The starting design is a nanobody directed at ArsD, an arsenite efflux transporter metallochaperone from Clostridia. It sits against a patch of target helices and adjoining loops, using all three CDRs and part of its framework. All structures and outcomes described here are computed, and none has been measured.

Target sequence: MKKLDVYEPAMCCSTGVCGPSVDPKLVQFAQDVRWLEAQGATVNRYNLAQSLQAFADSSLIRAALEKEGNKALPAFVMNDAILLKGRYPSRDELAQWFGIGM

Starting nanobody sequence: DVQLVESGGGSVQAGGSLRLSCAASGRTDGMLVTAWFRQAPGKEREFVVAIDLSDGRTSYADSVKGRFTISVDNAKDTVYLQMNSLKPEDTAVYYCAAFVLRRRGSPRPAYWGLGTQVTVSS

Structure prediction before any mutation:
């Protein structure tokens, strides 16, 4: 089963509802992650502030941050390659990455 | 390359307050995030709070929201943690950590202090 590693900005709320306003893109992504996990996929989410060492241990993510700064985040990694950075994917894009029919 | 030194720890009764400091020195250019973590005996290190040094936005663990406040003095390269309404379960070694991005100058992107003990008596 394929694994997706997601590297997110320091102040990213994974549910989309942790602050005074709702972030619809994060709410949708949280739902898409649950959908992927129901298919048997593994999705690991790393927040820069909460998972400093995960960022430090990834030469791929460090290189992206050194080149583009915070604009490199969020970054989506599968098979040691960044598939997307700077925005959240649609469910269609996730389905393509995981080889899931829609 | 970057050194982080925590101070301000000590012993206090439940309900009391402490203010921790994390002083950064050395090559502090490129510091992006400063965070506090804590570790109680026999437990894993857990996230407490972080601040994005570029815009001042903060994120708190649920267990400390409303009681702890992080702030920064950029002129002194120092981050503070004000801890109010302390509980015995806040007893831990508190570590300051920083994530640093530079084009050149350091092979390590993350730095940790040695920690400062906080003990809260019931």
């Amino acid at each position: 089963m394929k694994k997706l590693d997601v590297y997110e900005p320091a102040m990213c709320c994974s549910t989309g509802v942790c602050g005074p306003s709702v972030d619809p893109k994060l709410v949708q992504f949280a739902q898409d992650v649950r959908w992927l996990e129901a298919q048997g996929a593994t999705v690991n989410r790393y927040n820069l502030a909460q998972s400093l060492q995960a960022f430090a241990d990834s030469s791929l993510i460090r290189a992206a941050l050194e080149k583009e700064g915070n604009k490199a985040l969020p970054a989506f990694v599968m098979n040691d390659a960044i598939l997307l950075k700077g925005r959240y994917p649609s469910r269609d894009e996730l389905a393509q990455w995981f080889g899931i029919g829609m | 390359d970057v050194q982080l030194v925590e101070s301000g720890g000590g012993s206090v009764q439940a309900g009391g307050s402490l203010r921790l400091s994390c002083a950064a020195s050395g090559r502090t250019d490129g510091m992006l995030v400063t965070a506090w973590f804590r570790q109680a005996p026999g437990k894993e290190r857990e996230f407490v709070v972080a601040i994005d040094l570029s815009d001042g936005r903060t994120s708190y663990a649920d267990s400390v929201k409303g009681r702890f406040t992080i702030s920064v003095d950029n002129a002194k390269d120092t981050v503070y943690l004000q801890m109010n309404s302390l509980k015995p379960e806040d007893t831990a070694v508190y570590y300051c950590a920083a994530f640093v991005l530079r084009r050149r100058g350091s092979p390590r992107p993350a730095y940790w202090g040695l920690g400062t003990q906080v003990t809260v008596s019931s």

Residues are numbered sequentially along each chain, not by an antibody scheme. In CDR3, F99 lies against target L48, L52, F55 and L65, while L101 meets target L65 and E66, and P109 meets target A56 and R62. V33 of CDR1, A50 of CDR2 and the framework residues F37 and F47 together cover target L48, A49, Q50 and L52. CDR2 residues D52, R57 and S59 gather around target M11. Every mutation below is in the binder, and each variant is compared with the working design, the best one up to that point.

The first variant combines A to F at position 35 with P to W at position 107, and predicted affinity decreases sharply. A35 in CDR1 only grazes target A49 and L52, and P107 in CDR3 makes no lasting contact. With the two aromatics in place, the complex cannot be modelled with confidence. Their bulk may crowd the interface or distort the loops, and the starting design is retained.

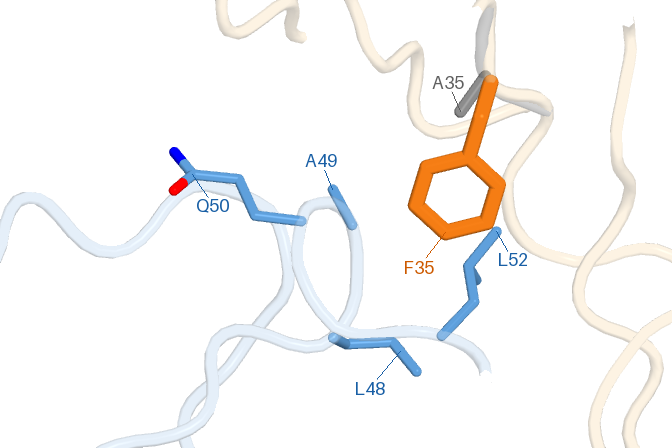
A to F at position 35 near target L48, A49, Q50 and L52, with the variant laid onto the earlier pose (old side chain gray, new one orange, target residues blue). In every panel, a dashed line is a polar contact in that particular model; the description keeps to bonds found in a majority of the models.

R to L at position 57, together with P to A at position 109, is predicted to be beneficial. L57 in CDR2 keeps the contact with target M11, and A109 in CDR3 keeps those with target A56 and R62. Nearby, binder L101 now reaches target R62, and the backbone of binder S106 hydrogen-bonds to the same arginine. Removing the proline may let CDR3 settle closer, although the two mutations are not tested apart. This becomes the working design.

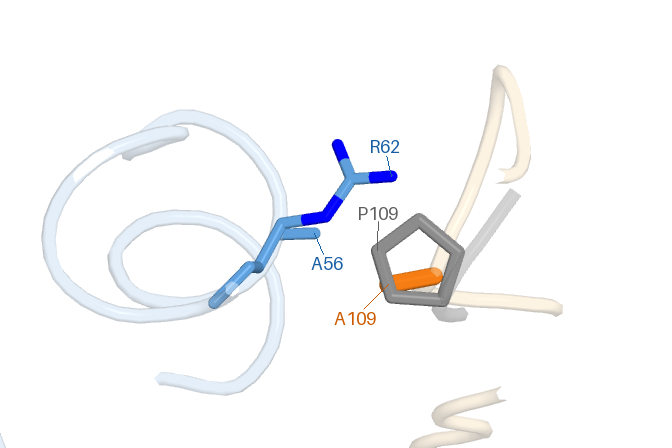
P to A at position 109, with target A56 and R62.

On its own, A to L at position 110 is predicted to boost binding. The alanine in CDR3 touches target L52 and Q53, and the leucine extends this contact to A56, plausibly covering more of the helix's nonpolar surface. Elsewhere, binder V33 shifts from target A49 to L52, and binder S59 hydrogen-bonds to the backbone of target M11. Binder F37 and L57 lose their packing on target Q50 and M11, respectively. L110 is carried forward.

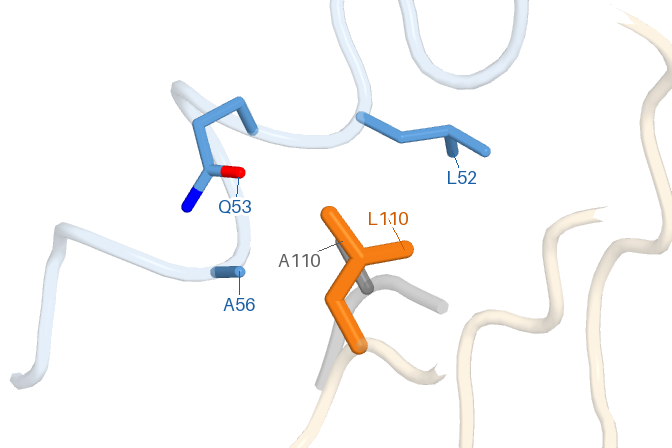
A to L at position 110, with target L52, Q53 and A56.

Pairing L to I at position 57 with L to M at position 110 is predicted to be neutral. I57 rests on target A10, which the leucine only brushes, while M110 holds target L52 and A56 but gives up Q53. Both replacements preserve hydrophobic character and approximate size, which may be why the exchange matters little. The working design keeps both leucines.

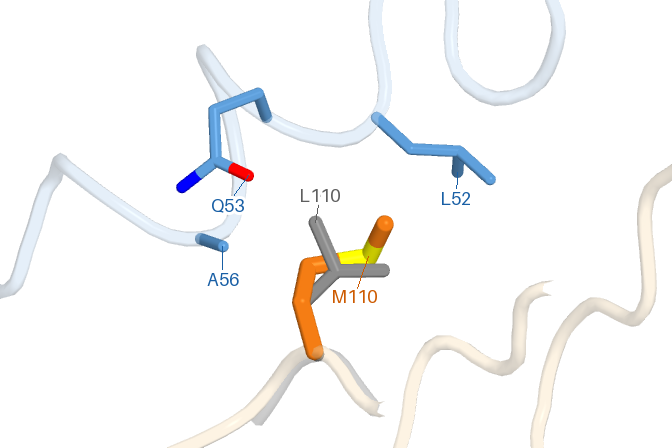
L to M at position 110, with target L52, Q53 and A56.

A variant with L to I at position 32, A to N at position 35 and S to N at position 106 is markedly inferior by the score. I32 remains marginal at target L48, and N106 keeps the backbone hydrogen bond to target R62. N35 packs against target L52 and hydrogen-bonds to the backbone of A49, but binder V33 leaves target L52 and binder S59 loses its hydrogen bond. Burying a polar amide beside a leucine could cost more than the new bond returns, though any of the three mutations may contribute. None is kept.

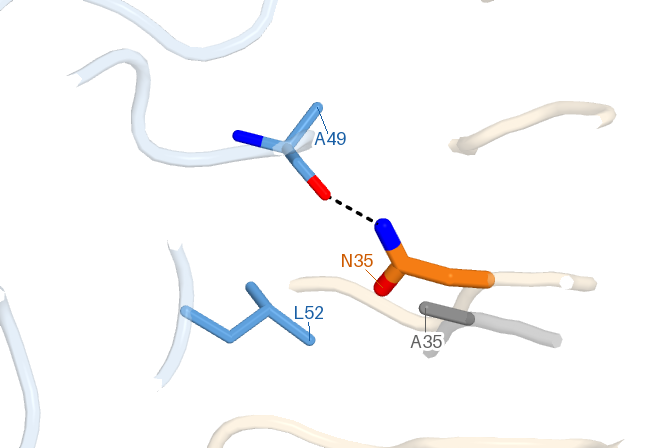
A to N at position 35, with target A49 and L52.

With F to N at position 99 and L to K at position 110, predicted affinity decreases steeply. In the working design, F99 spans target L48, L52, F55 and A56, and L110 covers the neighbouring surface. The variant yields no reliable pose. An amide and a charged amine are probably poor substitutes on this largely hydrophobic face, and both are rejected.

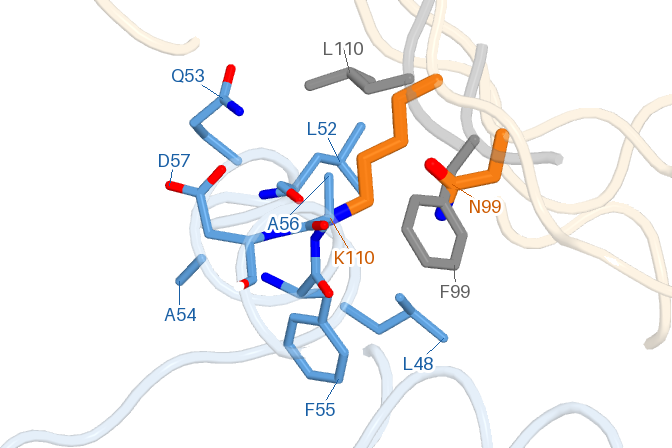
F to N at position 99 and L to K at position 110, laid onto the earlier pose, with target L48, L52, Q53, F55 and A56.

Combining D to T at position 52, F to V at position 99 and R to L at position 108 is predicted to be strongly deleterious. Binder D52 hydrogen-bonds to target N70 in the working design, whereas R108 hardly meets target R62. After the mutations, the binder's placement is uncertain. Valine is hydrophobic but may be too short to fill the space of the F99 ring, and a disturbed bond to target N70 is another possible cause. The working design is unchanged.

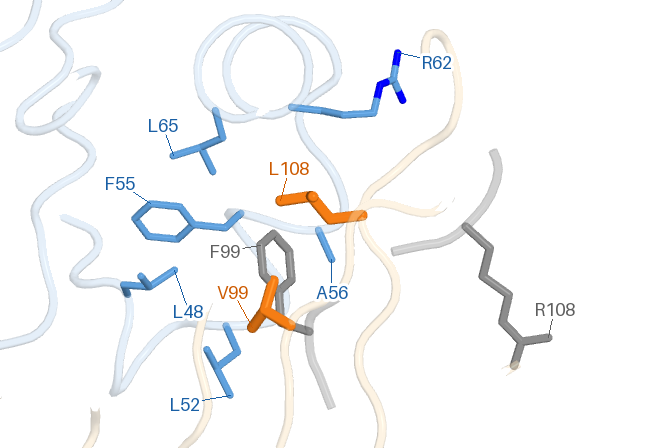
F to V at position 99 and R to L at position 108, with target L48, L52, F55, A56, R62 and L65.

Predicted affinity increases with L to Y at position 32, R to H at position 102 and R to H at position 103. Where L32 only skims target L48 and N70, the tyrosine packs against both and hydrogen-bonds to the side chain and backbone of N70. The two arginines in CDR3 have little contact with target E66, and the histidines add none. Binder F99 also gains target R62 and L65. The contacts point to the aromatic ring as the likeliest source of the gain, without isolating it. All three mutations enter the working design.

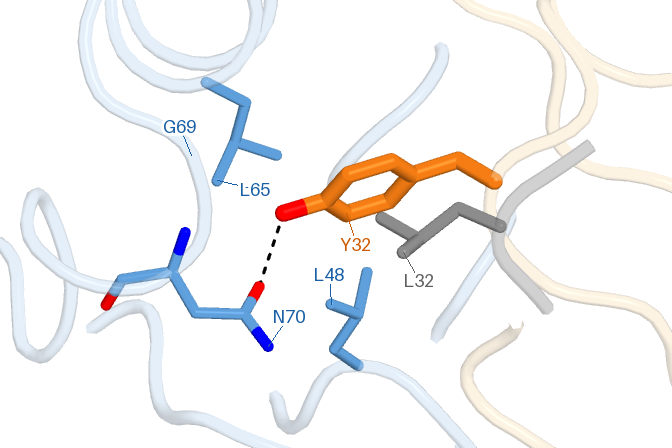
L to Y at position 32, with target L48, L65, G69 and N70.

The set of Y to P at position 32, D to V at position 52 and S to D at position 106 is predicted to diminish binding greatly. The pose shifts, placing P32 on target L65 and E66 and V52 on target G69 and N70. Neither side chain can hydrogen-bond to N70 as its predecessor does, and D106 loses the backbone bond to target R62. New contacts form elsewhere, but binder V33, F47 and A50 lose their packing on target L52, Q50 and A49, respectively. Losing several anchors at once probably lets the binder slide, and the variant is set aside.

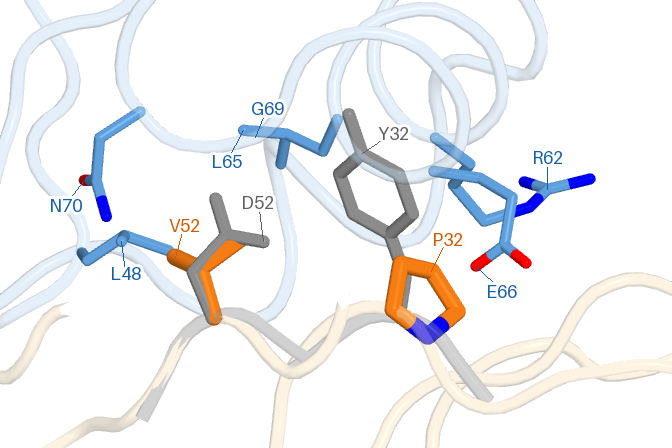
Y to P at position 32 and D to V at position 52, with the old binder laid onto the new pose beside target L48, L65, E66, G69 and N70.

The variant carrying Y to F at position 32, D to N at position 52 and H to Q at position 103 is superior by the score. F32 gives up the tyrosine's hydrogen bonds and lies against target L48, L65 and G69. N52 preserves the bond to target N70 without a charge, which may make it easier to bury, and Q103 has no persistent contact. Binder H102 now packs on target E66 and bonds to it through its own backbone, while binder F99 loses target L52. This variant takes over as the working design.

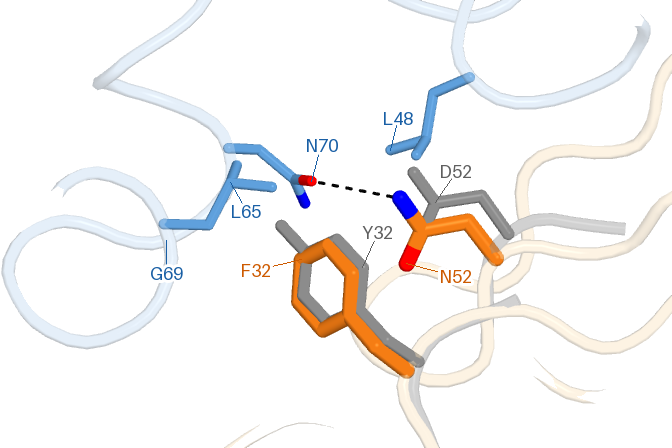
Y to F at position 32 and D to N at position 52, with target L48, L65, G69 and N70.

Introducing V to A at position 33, S to F at position 54 and D to Y at position 55 lowers predicted affinity substantially. Beforehand, V33 sits on target L48 and L52, and both S54 and D55 in CDR2 hydrogen-bond to target N70. Afterwards, no dependable pose emerges. Alanine may leave a gap over the leucines, and two large rings may not fit around N70. The mutations are discarded.

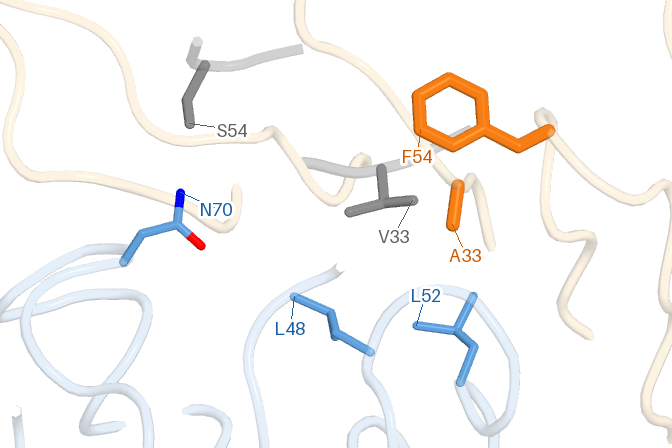
V to A at position 33 and S to F at position 54, with target L48, L52 and N70.

L to S at position 110 alone is predicted to be highly deleterious. The leucine rests on target L52 and Q53, and with serine the complex is no longer confidently modelled. Since alanine supports a pose in the earlier designs, serine's polarity probably matters as well as its small size. L110 stays.

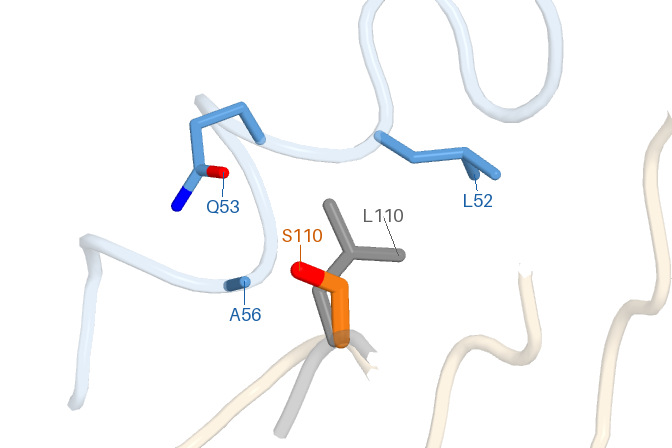
L to S at position 110, laid onto the earlier pose, with target L52, Q53 and A56.

Predicted affinity is essentially unchanged by S to M at position 59. The serine lies at the fringe of target A10, M11 and A49, whereas methionine packs on all three and on C12 and Q50. Binder F99 also regains target L52. The contacts do not explain why this extra packing brings no benefit, and the working design retains S59.

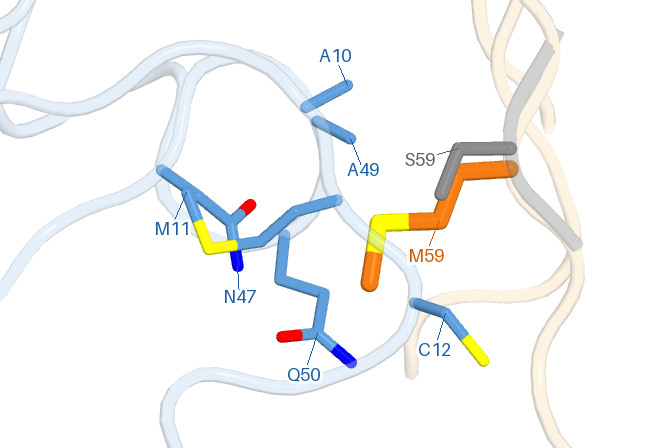
S to M at position 59, with target A10, M11, C12, A49 and Q50.

Reverting F to Y at position 32 is predicted to be neutral. Tyrosine keeps target L48 and L65, trades the G69 contact for hydrogen bonds to N70, and is accompanied by renewed packing of binder F99 on target L52. The ring thus appears to matter more than the hydroxyl. By inference, the earlier gain that accompanied F32 owes more to N52 or Q103. F32 is kept.

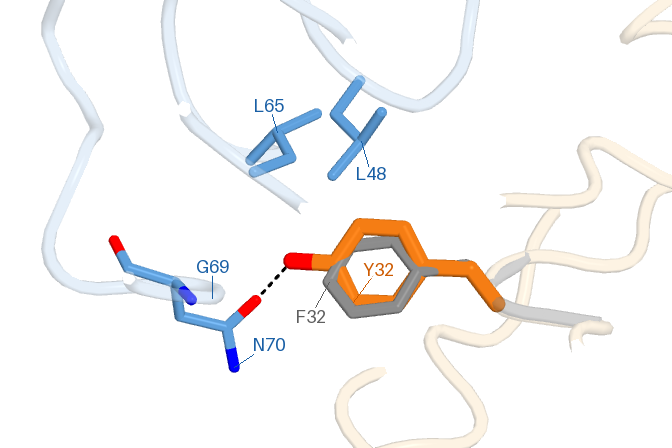
F to Y at position 32, with target L48, L65, G69 and N70.

Together, V to T at position 33 and L to R at position 110 are far inferior by the score. The original residues both touch target L52, with V33 also on L48 and L110 on Q53, and the variant has no trustworthy pose. Threonine resembles valine in shape but brings a hydroxyl to the leucines, while arginine brings a charge. The result fits a preference for nonpolar side chains here, although it cannot be assigned to either mutation. Neither is adopted.

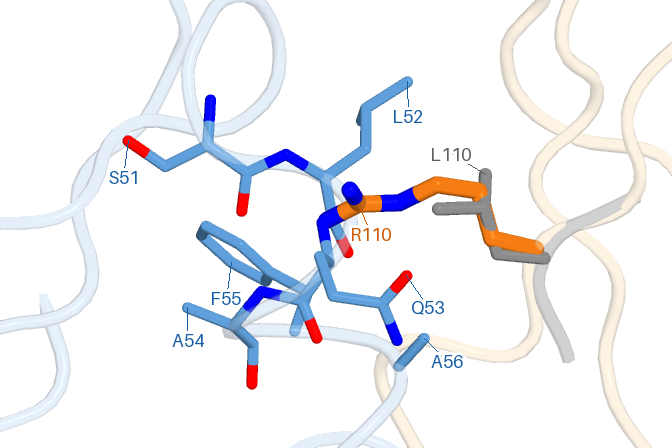
L to R at position 110, laid onto the earlier pose, with target L52, Q53, F55 and A56.

H to R at position 102 leaves predicted affinity about the same. Both residues pack on target E66 and hydrogen-bond to it through their backbone, and arginine adds a bond to the backbone of E66. The shared main-chain interaction would explain why the side chain makes little difference. The working design keeps H102.

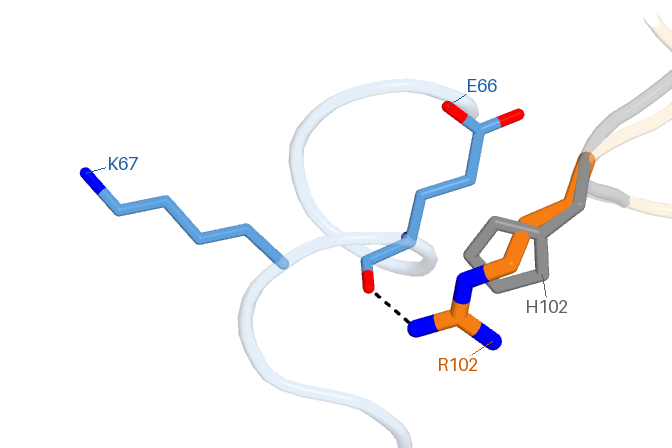
H to R at position 102, with target E66 and K67.

The best design overall is this working design, which has a confidently modelled interface and is far superior to the starting design by the score. It differs from the start by F32, N52, L57, H102, Q103, A109 and L110.

Final nanobody sequence: DVQLVESGGGSVQAGGSLRLSCAASGRTDGMFVTAWFRQAPGKEREFVVAINLSDGLTSYADSVKGRFTISVDNAKDTVYLQMNSLKPEDTAVYYCAAFVLHQRGSPRALYWGLGTQVTVSS

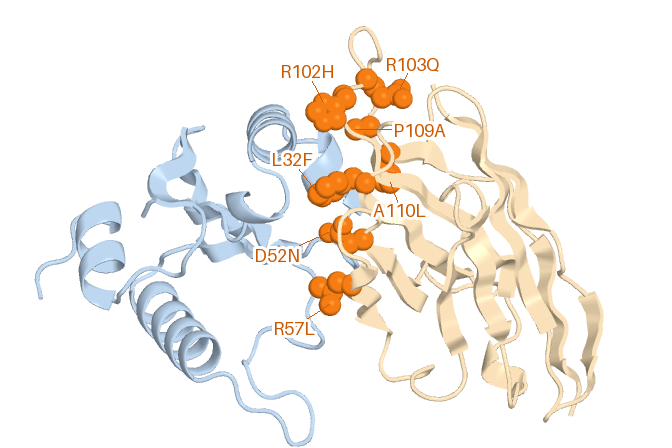
The whole final complex, with the target in pale blue, the binder in pale orange and side chains that differ from the start as orange spheres.

For this target, the predictions favor a hydrophobic core over L48, L52, F55, A56 and L65. The binder supplies it with an aromatic residue at position 32 (F or Y), valine at 33, phenylalanine at 99 and a sizeable nonpolar residue at 110, where leucine has the most direct support and methionine appears tolerated. Binder F47 and A50 cover target A49, and L101 and A109 extend the packing along the helices.

At the rim, the predictions favor small polar side chains at binder positions 52, 54 and 55 that hydrogen-bond to target N70, and a backbone at position 102 that reaches target E66. Extra contacts from position 59 to the target's M11 loop bring no predicted gain. The clearest thing to avoid is a polar residue at position 110. Variants with several mutations also argue, less directly, against charge at 110, smaller or polar residues at 33 and 99, proline at 32, larger residues at 35, and the loss of the CDR2 hydrogen bonds to target N70.